# Tuning an antibody against an ACT domain

An arginine stands partway along a helix of an ACT domain-containing protein from Spirosomataceae, in a stretch rich in leucines and glutamines. Our starting antibody Fv is modelled against that helix, a neighboring helix and a nearby strand.

Target: MYEQPQPDLPTLPSWQTVFQITGFDRLNFVGDVTNAIPQDEHCRILNLSFEADGVRAFGHLTVQTNDQQHFLLITRRLQSVKGLVSITQIN

Starting Fv: VH: QVQLQQSGPELVRPGVSVKISCKGSGYDFDKALIHWVKQSHAKSLEWIGVFDVKNDVTNYNQKFKGRATMTVDKSSSTAYMELARLTSEDSAIYYCARDELDLGPGEDTFYWGQGTSVTVSS VL: DIVLTQSPASLAVSLGQRATISCRASESLSSKSINFVNWFQQKPGQPPKLLISAASRLASGVPARFIGSGSGTDFSLNIHPVEEDDTAMYFCQQDAGLYLTFGGGTKLEIK

Predicted structure:
């Protein structure tokens, strides 16, 4: 059985964060959630799953960031989405 | 109900360090974001940085990086900010302020401590 | 760093009238319809207190006579009618960028 040494890969720090989000069921609420995520190479939406019942919209958002500064930036930005009722980091 | 109690006034000589404490109560410290803010005698406000207690993540204002050090003690629900190599320009009131990522219905999450006066005399 | 310029630096307003405080940013503080601007009130001898988040969302317990508005690079705080208890410093603050910055402050006096 031969094991090959794994090379040291250049890696950026990576955080995967899951948010549980509830807001008012309004035009563009889910769109605004996605627009809170910076449009750059440091942030990536991995999963977005929302439901609405005519009064509330609720669901989960999973994001991946590659540094601490952008992780903190996303957390602050999501709090500013209009119509947000609650947000919880569940992981 | 949320309370942030900061340590008392400091009078120090130039070149030394000061370490300010911020003890919280009335909220879940493990979910807190603890900000530190300088208010100069001209009343301007300057953000020093933030400590995310839940995720153990920090972000410093570049002006203070290398001089300011933020730490926490979860067992005592206390945040600390140490500022090194003080000069007269560091004479100010220093605030801690608590925020929280988790926003519940109708909750305000941003609360300030009473401030700690630091005077650097020559 | 994102620079916030407040105007005026001070104003005196008669009881019951309107106070208007402007905050202009060196770059946009908006992402589509989201505005990353907060307003704080600091009464004499007290720490700051959050008044408004996301440019227009009132903090708990803040009366509706405080009205935040604006988008892009231009934001304002309107207080109408002003009351005696409104004597304070007012600061805008942005959280759109990686580092938080504050405006220079506006002193409001009621005469």
């Amino acid at each position: 059985m031969y094991e090959q040494p794994q090379p040291d890969l250049p890696t950026l720090p990576s955080w995967q964060t899951v948010f549980q989000i509830t807001g008012f069921d309004r035009l563009n609420f889910v769109g605004d959630v996605t627009n809170a995520i910076p449009q750059d190479e440091h942030c990536r939406i991995l999963n977005l799953s929302f439901e609405a019942d005519g009064v509330r919209a609720f669901g989960h958002l999973t994001v991946q960031t590659n540094d601490q500064q952008h992780f903190l930036l996303i957390t602050r930005r999501l709090q500013s989405v209009k119509g947000l009722v609650s947000i919880t980091q569940i992981n | 109900q949320v309370q942030l109690q900061q340590s008392g006034p400091e009078l120090v000589r130039p070149g030394v360090s000061v370490k300010i404490s911020c003890k919280g109560s009335g909220y879940d410290f493990d979910k807190a974001l603890i900000h530190w803010v300088k208010q100069s005698h001209a009343k301007s406000l300057e953000w020093i940085g933030v400590f995310d207690v839940k995720n153990d993540v920090t972000n410093y204002n570049q002006k203070f990086k290398g001089r300011a050090t933020m730490t926490v003690d979860k067992s005592s629900s206390t945040a600390y900010m140490e500022l090194a190599r003080l000069t007269s320009e560091d004479s100010a009131i220093y605030y801690c302020a608590r925020d929280e990522l988790d926003l519940g219905p109708g909750e305000d999450t941003f609360y300030w401590g009473q401030g700690t006066s630091v005077t650097v005399s020559s | 760093d994102i620079v916030l310029t407040q105007s005026p630096a001070s104003l005196a307003v008669s009881l019951g009238q309107r106070a208007t405080i402007s905050c202009r940013a060196s770059e946009s503080l908006s992402s589509k319809s989201i505005n990353f601007v907060n307003w704080f009130q600091q009464k004499p001898g007290q720490p700051p207190k959050l008044l408004i988040s996301a440019a227009s969302r009132l903090a708990s317990g803040v009366p509706a006579r405080f009205i935040g508005s604006g988008s892009g690079t231009d934001f304002s705080l309107n207080i109408h009618p002003v009351e005696e208890d409104d004597t304070a410093m007012y600061f805008c603050q942005q959280d759109a960028g990686l580092y938080l910055t504050f405006g220079g402050g506006t002193k409001l006096e009621i005469k």

The arginine is R76. Target residues have no prefix, while H: and L: mark the antibody's heavy and light chains, each numbered sequentially. All structures and binding effects here are computed predictions, not experimental measurements. Each mutant is compared with the parent sequence, the best design up to that point.

## H:D102E/L:S33R

What do longer side chains do at two polar contacts? H:D102, in CDR-H3, rests on T88 and hydrogen-bonds to the Q89 backbone. L:S33, in CDR-L1, hydrogen-bonds to D32.

The mutant scores above the starting design and becomes the parent sequence. H:E102 keeps both contacts and also reaches I87. L:R33 lies against N28 and forms a salt bridge with D32, despite the like charge of nearby R26. Extra reach and charge pairing may both contribute.

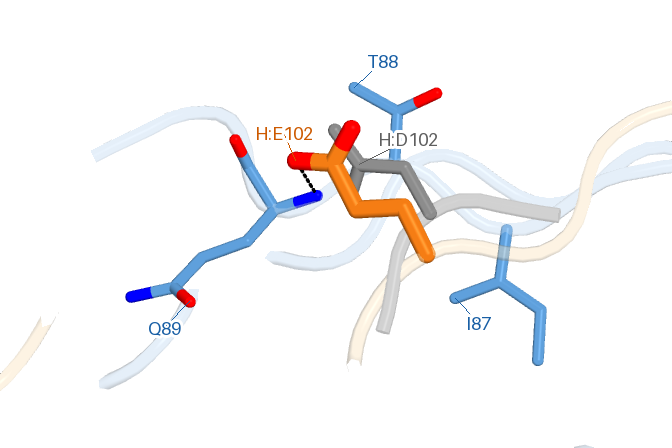
H:D102E beside I87, T88 and Q89, with the old side chain gray, the new one orange and target residues blue. Dashes in these pictures mark polar contacts in a single prediction; only those that persist from model to model count as bonds in the text.

## H:V57P/L:L98A

How does the interface take a proline and a shortened side chain? H:V57, in CDR-H2, touches Q68, while L:L98, in CDR-L3, covers Q69, H70 and L73.

The predicted effect is strongly negative. Proline still meets Q68, but alanine reaches only Q69. Uncovering H70 and L73 is a plausible cost, and proline may also strain its loop.

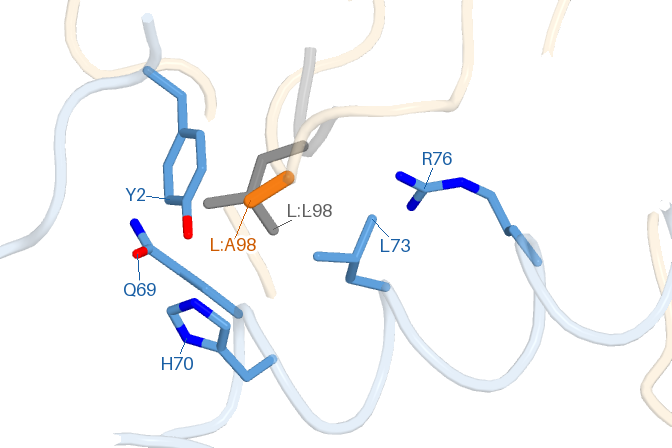
L:L98A with Y2, Q69, H70, L73 and R76.

## H:N55Q/H:E100T

Are these polar residues exchangeable? H:N55 sits against F71, and H:E100 hydrogen-bonds to Q79 through its backbone.

This mutant scores far below the parent sequence. Threonine preserves the backbone bond, whereas glutamine finds no lasting partner. The shorter amide may fit better beside F71, though losing the glutamate's charge could matter too.

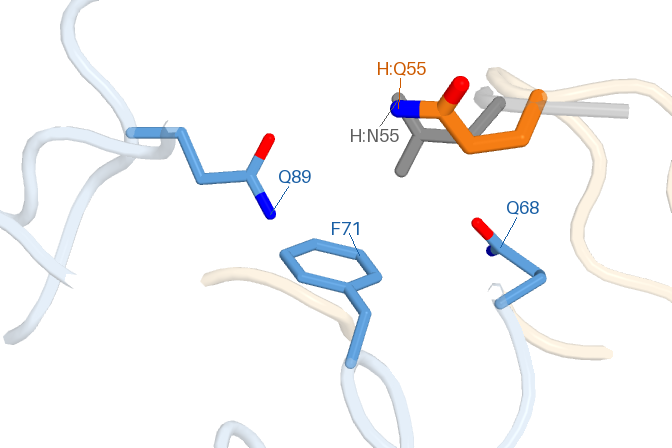
H:N55Q with Q68, F71 and Q89.

## H:V57W/L:R33W

What happens with tryptophan at both positions? H:V57 contacts Q68, and L:R33 touches N28 and pairs with D32.

The calculation strongly disfavors the pair. No reliable bound arrangement emerges, so there are no new contacts to interpret. Tryptophan cannot make the salt bridge and is much bulkier than valine, but either explanation is conjecture.

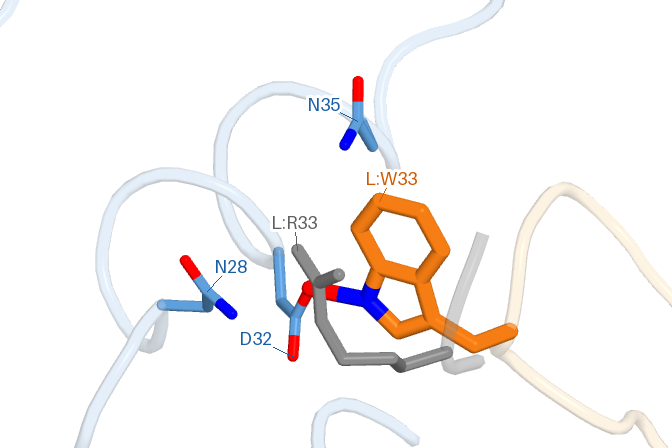
L:R33W with N28, D32 and N35.

## H:L33F/H:L103K

What comes of trading two leucines for a ring and a charge? H:L33, in CDR-H1, only grazes L72. H:L103 leans on L84 and shares a backbone hydrogen bond with I87.

The mutant is predicted to bind more tightly, and both substitutions are carried forward. H:F33 covers L72 and T75, while H:K103 gives up the leucine's contacts for a hydrogen bond to Q79. Nearby, H:L101 gains contact with F19 and Q79, and H:V57 with F71, although some backbone bonds disappear. Fuller nonpolar packing may explain the gain, which belongs to the pair.

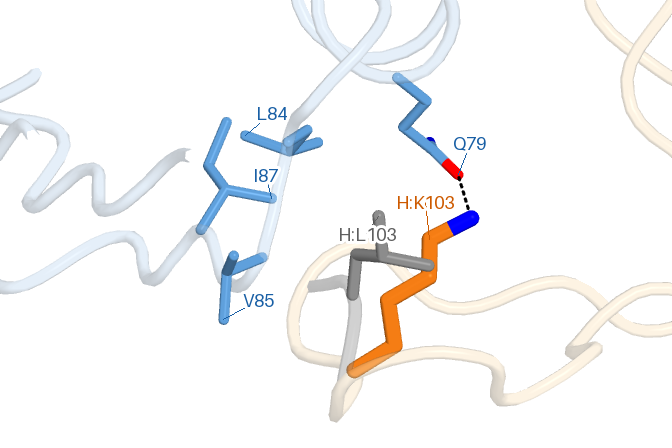
H:L103K with Q79, L84, V85 and I87.

## H:F110Y/L:G97V

Does added bulk suit two marginal contacts? H:F110 brushes R76, and L:G97 brushes L73.

The predicted effect is negative. Tyrosine does gain packing and a hydrogen bond with R76, but valine hardly engages L73, and the recent contacts of H:L101 and H:V57 vanish. Replacing a flexible glycine may disturb the fit by more than the new bond repays.

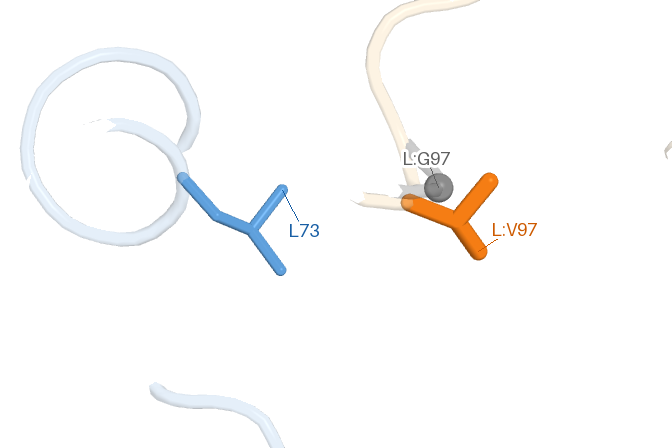
L:G97V beside L73.

## H:F33K/H:L101E

Can charges stand in for nonpolar side chains? H:F33 covers L72 and T75, and H:L101 nestles among F19, T75, Q79 and I87.

The mutant is predicted to bind much more weakly, and the antibody shifts on the target. Glutamate holds no stable contact, while lysine ends up near the like-charged K82. Burying charges against this largely nonpolar patch is probably too costly.

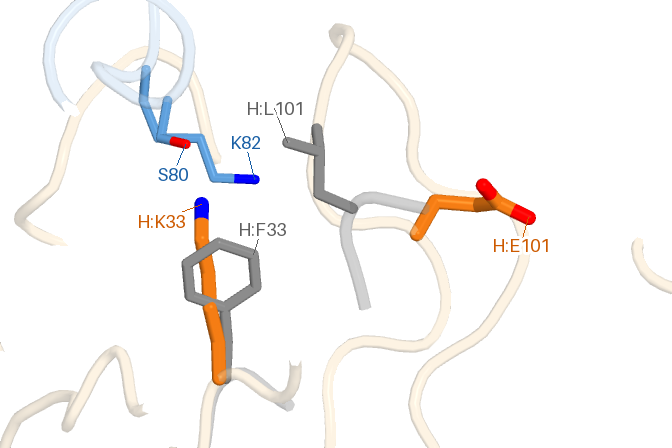
H:L101E and H:F33K with S80 and K82, the old binder overlaid on the new pose.

## L:F36L/L:R57T

How do smaller side chains fare near the helix's end? L:F36 lies across R77 and S80, and L:R57, in CDR-L2, hydrogen-bonds to the Q79 backbone.

These substitutions are predicted to be very harmful, and the model cannot place the antibody with confidence. Both the aromatic ring and the arginine's reach are gone, and this mutant alone cannot separate the two losses.

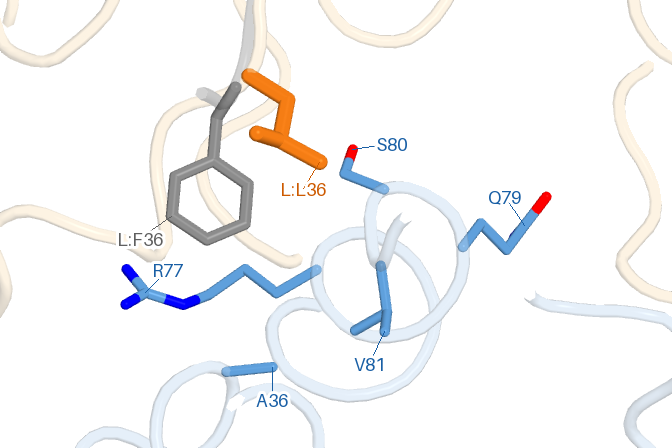
L:F36L with A36, R77, Q79, S80 and V81, the mutant overlaid on the earlier design's pose.

## H:K103R/L:S56T

Do close chemical relatives make a difference? H:K103 hydrogen-bonds to Q79, and L:S56 to K82.

The pair is predicted to be harmless but no real help, so the parent sequence stays. Arginine bonds to the Q79 backbone, and threonine keeps the link to K82. Each seems to preserve the useful chemistry, a long basic chain at one site and a hydroxyl at the other.

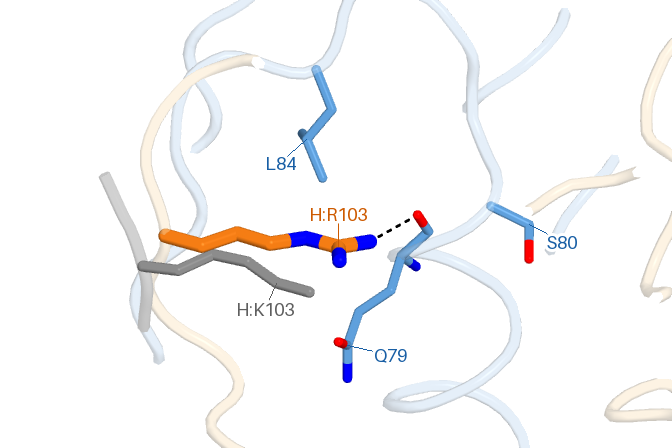
H:K103R with Q79, S80 and L84.

## L:I34V/L:R57N

What follows from trimming these light-chain residues? L:I34 touches D32, N35, A36 and S80, while L:R57 bonds to the Q79 backbone.

The calculation favors this mutant, making it the new parent sequence. Valine keeps D32 and S80, and asparagine has no regular partner. Meanwhile L:S31 settles against N35 and L:F36 against A36, so the smaller valine may let its neighbors move in. The arginine's bond appears dispensable, which points toward L:F36L as the trouble in L:F36L/L:R57T.

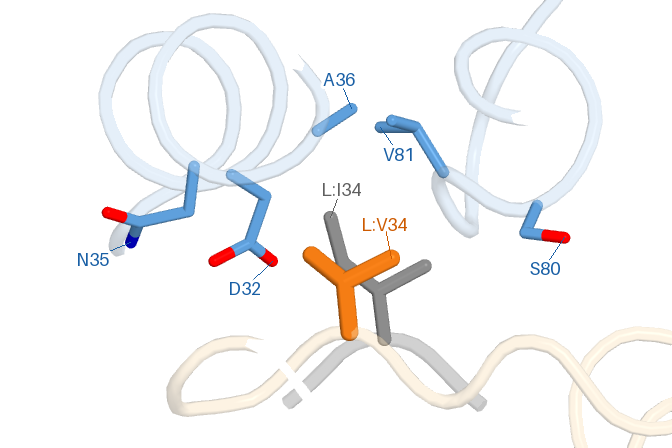
L:I34V with D32, N35, A36, S80 and V81.

## H:K54E/H:L101T

What do a charge reversal and a small polar residue do beside the strand? H:K54 rests on Q89 and bonds to its backbone. H:L101 contacts F19, T75, Q79 and I87.

The mutant falls far below the parent sequence in the calculation. Glutamate, unable to donate the hydrogen bond, loses Q89, and threonine merely skims Q79 and I87. As with H:L101E, the nonpolar patch goes unfilled, although both mutants carry a second substitution that could share the blame.

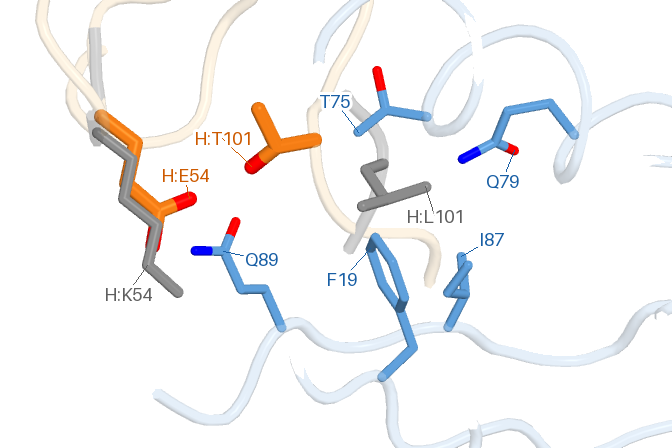
H:L101T and H:K54E with F19, T75, Q79, I87 and Q89.

## H:N59T/L:F36L

How does leucine at L:36 behave with a different partner substitution? L:F36 now spans A36, R77 and S80, and H:N59 both touches and hydrogen-bonds to Q69.

Much weaker binding is predicted. Leucine retains only R77, threonine touches Q69 without the bond, and several heavy-chain contacts rearrange. Both mutants containing L:F36L fare badly, suggesting that a broad ring is needed to bridge the two helices.

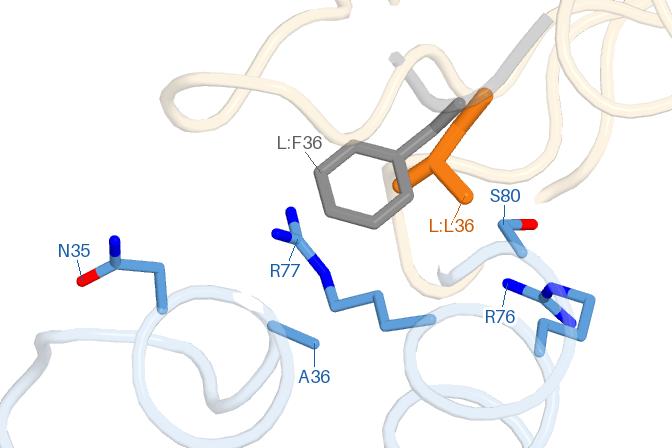
L:F36L with N35, A36, R76, R77 and S80.

## L:A96G/L:G97P

What if the flexibility of CDR-L3 is redistributed? L:A96 bonds to R77 through its backbone, and L:G97 lightly touches L73.

The predicted effect is sharply negative, with no dependable pose to inspect. Glycine loosens one position while proline locks the next, which could reshape the loop. Together with L:G97V, this hints that L:97 prefers glycine, though neither substitution was tried alone.

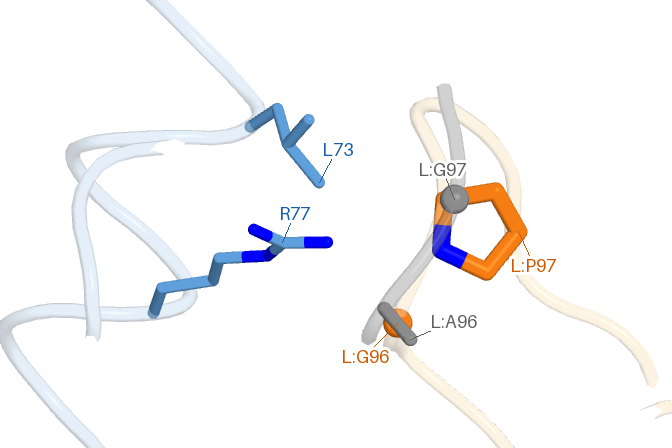
L:A96G and L:G97P with L73 and R77.

## L:L98I/L:L100V

Does side-chain branching matter here? L:L98 covers Q69, H70 and L73, while L:L100 just reaches R76.

The mutant scores about level with the parent sequence and is not kept. Isoleucine holds the leucine's contacts and adds a backbone bond to R76, and valine also meets R76. The contacts do not explain why these additions bring no gain. Set beside L:L98A, the result suggests that size matters more than branching at L:98.

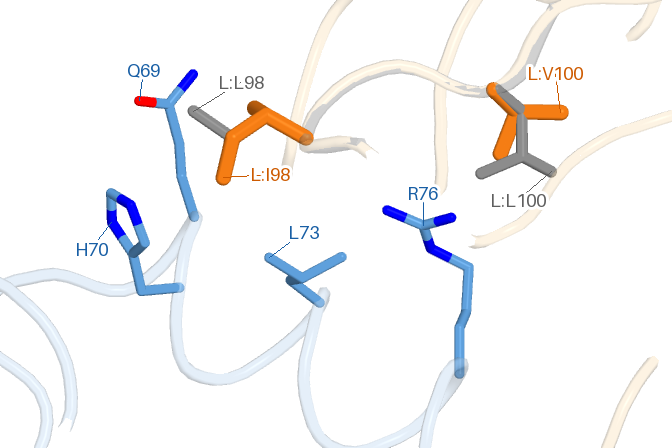
L:L98I and L:L100V with Q69, H70, L73 and R76.

## L:S31Y/L:Y99N

What results from adding a tyrosine in one loop and removing one from another? L:S31 touches N35 and bonds to its backbone, and L:Y99 hydrogen-bonds to Q69.

The calculation strongly disfavors this combination. L:Y31 keeps N35 and spreads to A36 and R77, but L:F36 loses A36, and L:D95 loses its salt bridge with R76. Asparagine scarcely reaches Q69. The new ring may crowd its neighbors, and the lost Q69 bond may add to the cost.

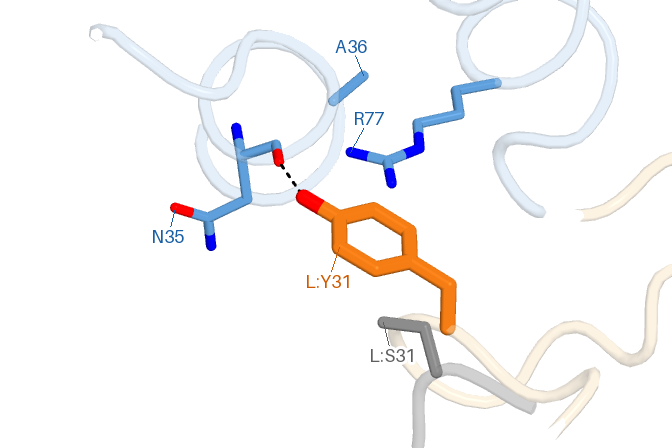
L:S31Y with N35, A36 and R77, the old binder overlaid on the new pose.

## What this target wants

The best design carries H:L33F/H:D102E/H:L103K and L:S33R/L:I34V/L:R57N. It scores far above the starting Fv, and its interface is modelled with confidence.

Final Fv: VH: QVQLQQSGPELVRPGVSVKISCKGSGYDFDKAFIHWVKQSHAKSLEWIGVFDVKNDVTNYNQKFKGRATMTVDKSSSTAYMELARLTSEDSAIYYCARDELEKGPGEDTFYWGQGTSVTVSS VL: DIVLTQSPASLAVSLGQRATISCRASESLSSKRVNFVNWFQQKPGQPPKLLISAASNLASGVPARFIGSGSGTDFSLNIHPVEEDDTAMYFCQQDAGLYLTFGGGTKLEIK

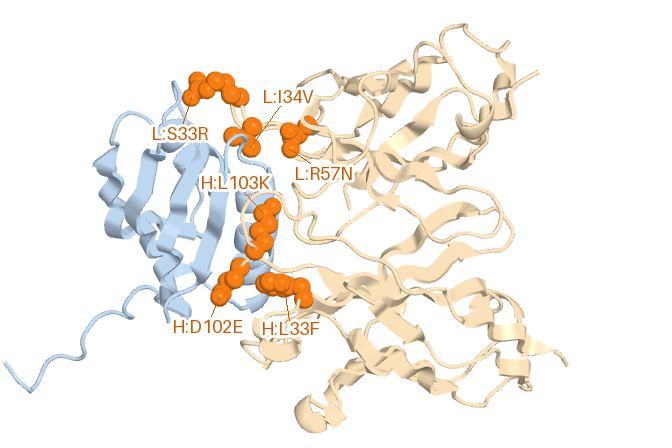
The final complex, with the target pale blue, the binder pale orange and side chains that differ from the start as orange spheres.

Every substitution was tried in a pair, so preferences at single positions are inferences. The predictions favor a nonpolar core: leucine at H:101 against F19, T75, Q79 and I87, phenylalanine at H:33 over T75, and phenylalanine at L:36 across A36, R77 and S80. They also favor compact valines at H:57 and L:34, and leucine or isoleucine at L:98 over H70 and L73.

Around that core, they favor polar partners of suitable length: L:R33 for D32, L:D95 for R76, H:E102 beside T88, H:K54 and H:N55 for Q89, and H:N59 and L:Y99 for Q69. Lysine and arginine both suit H:103.

The calculations argue against charged or small polar residues in the core, shrinking L:F36 or L:L98, replacing L:G97, and placing proline at H:57 or bulky rings at H:57, L:31 or L:33. An added contact seems worth little if it displaces those around it.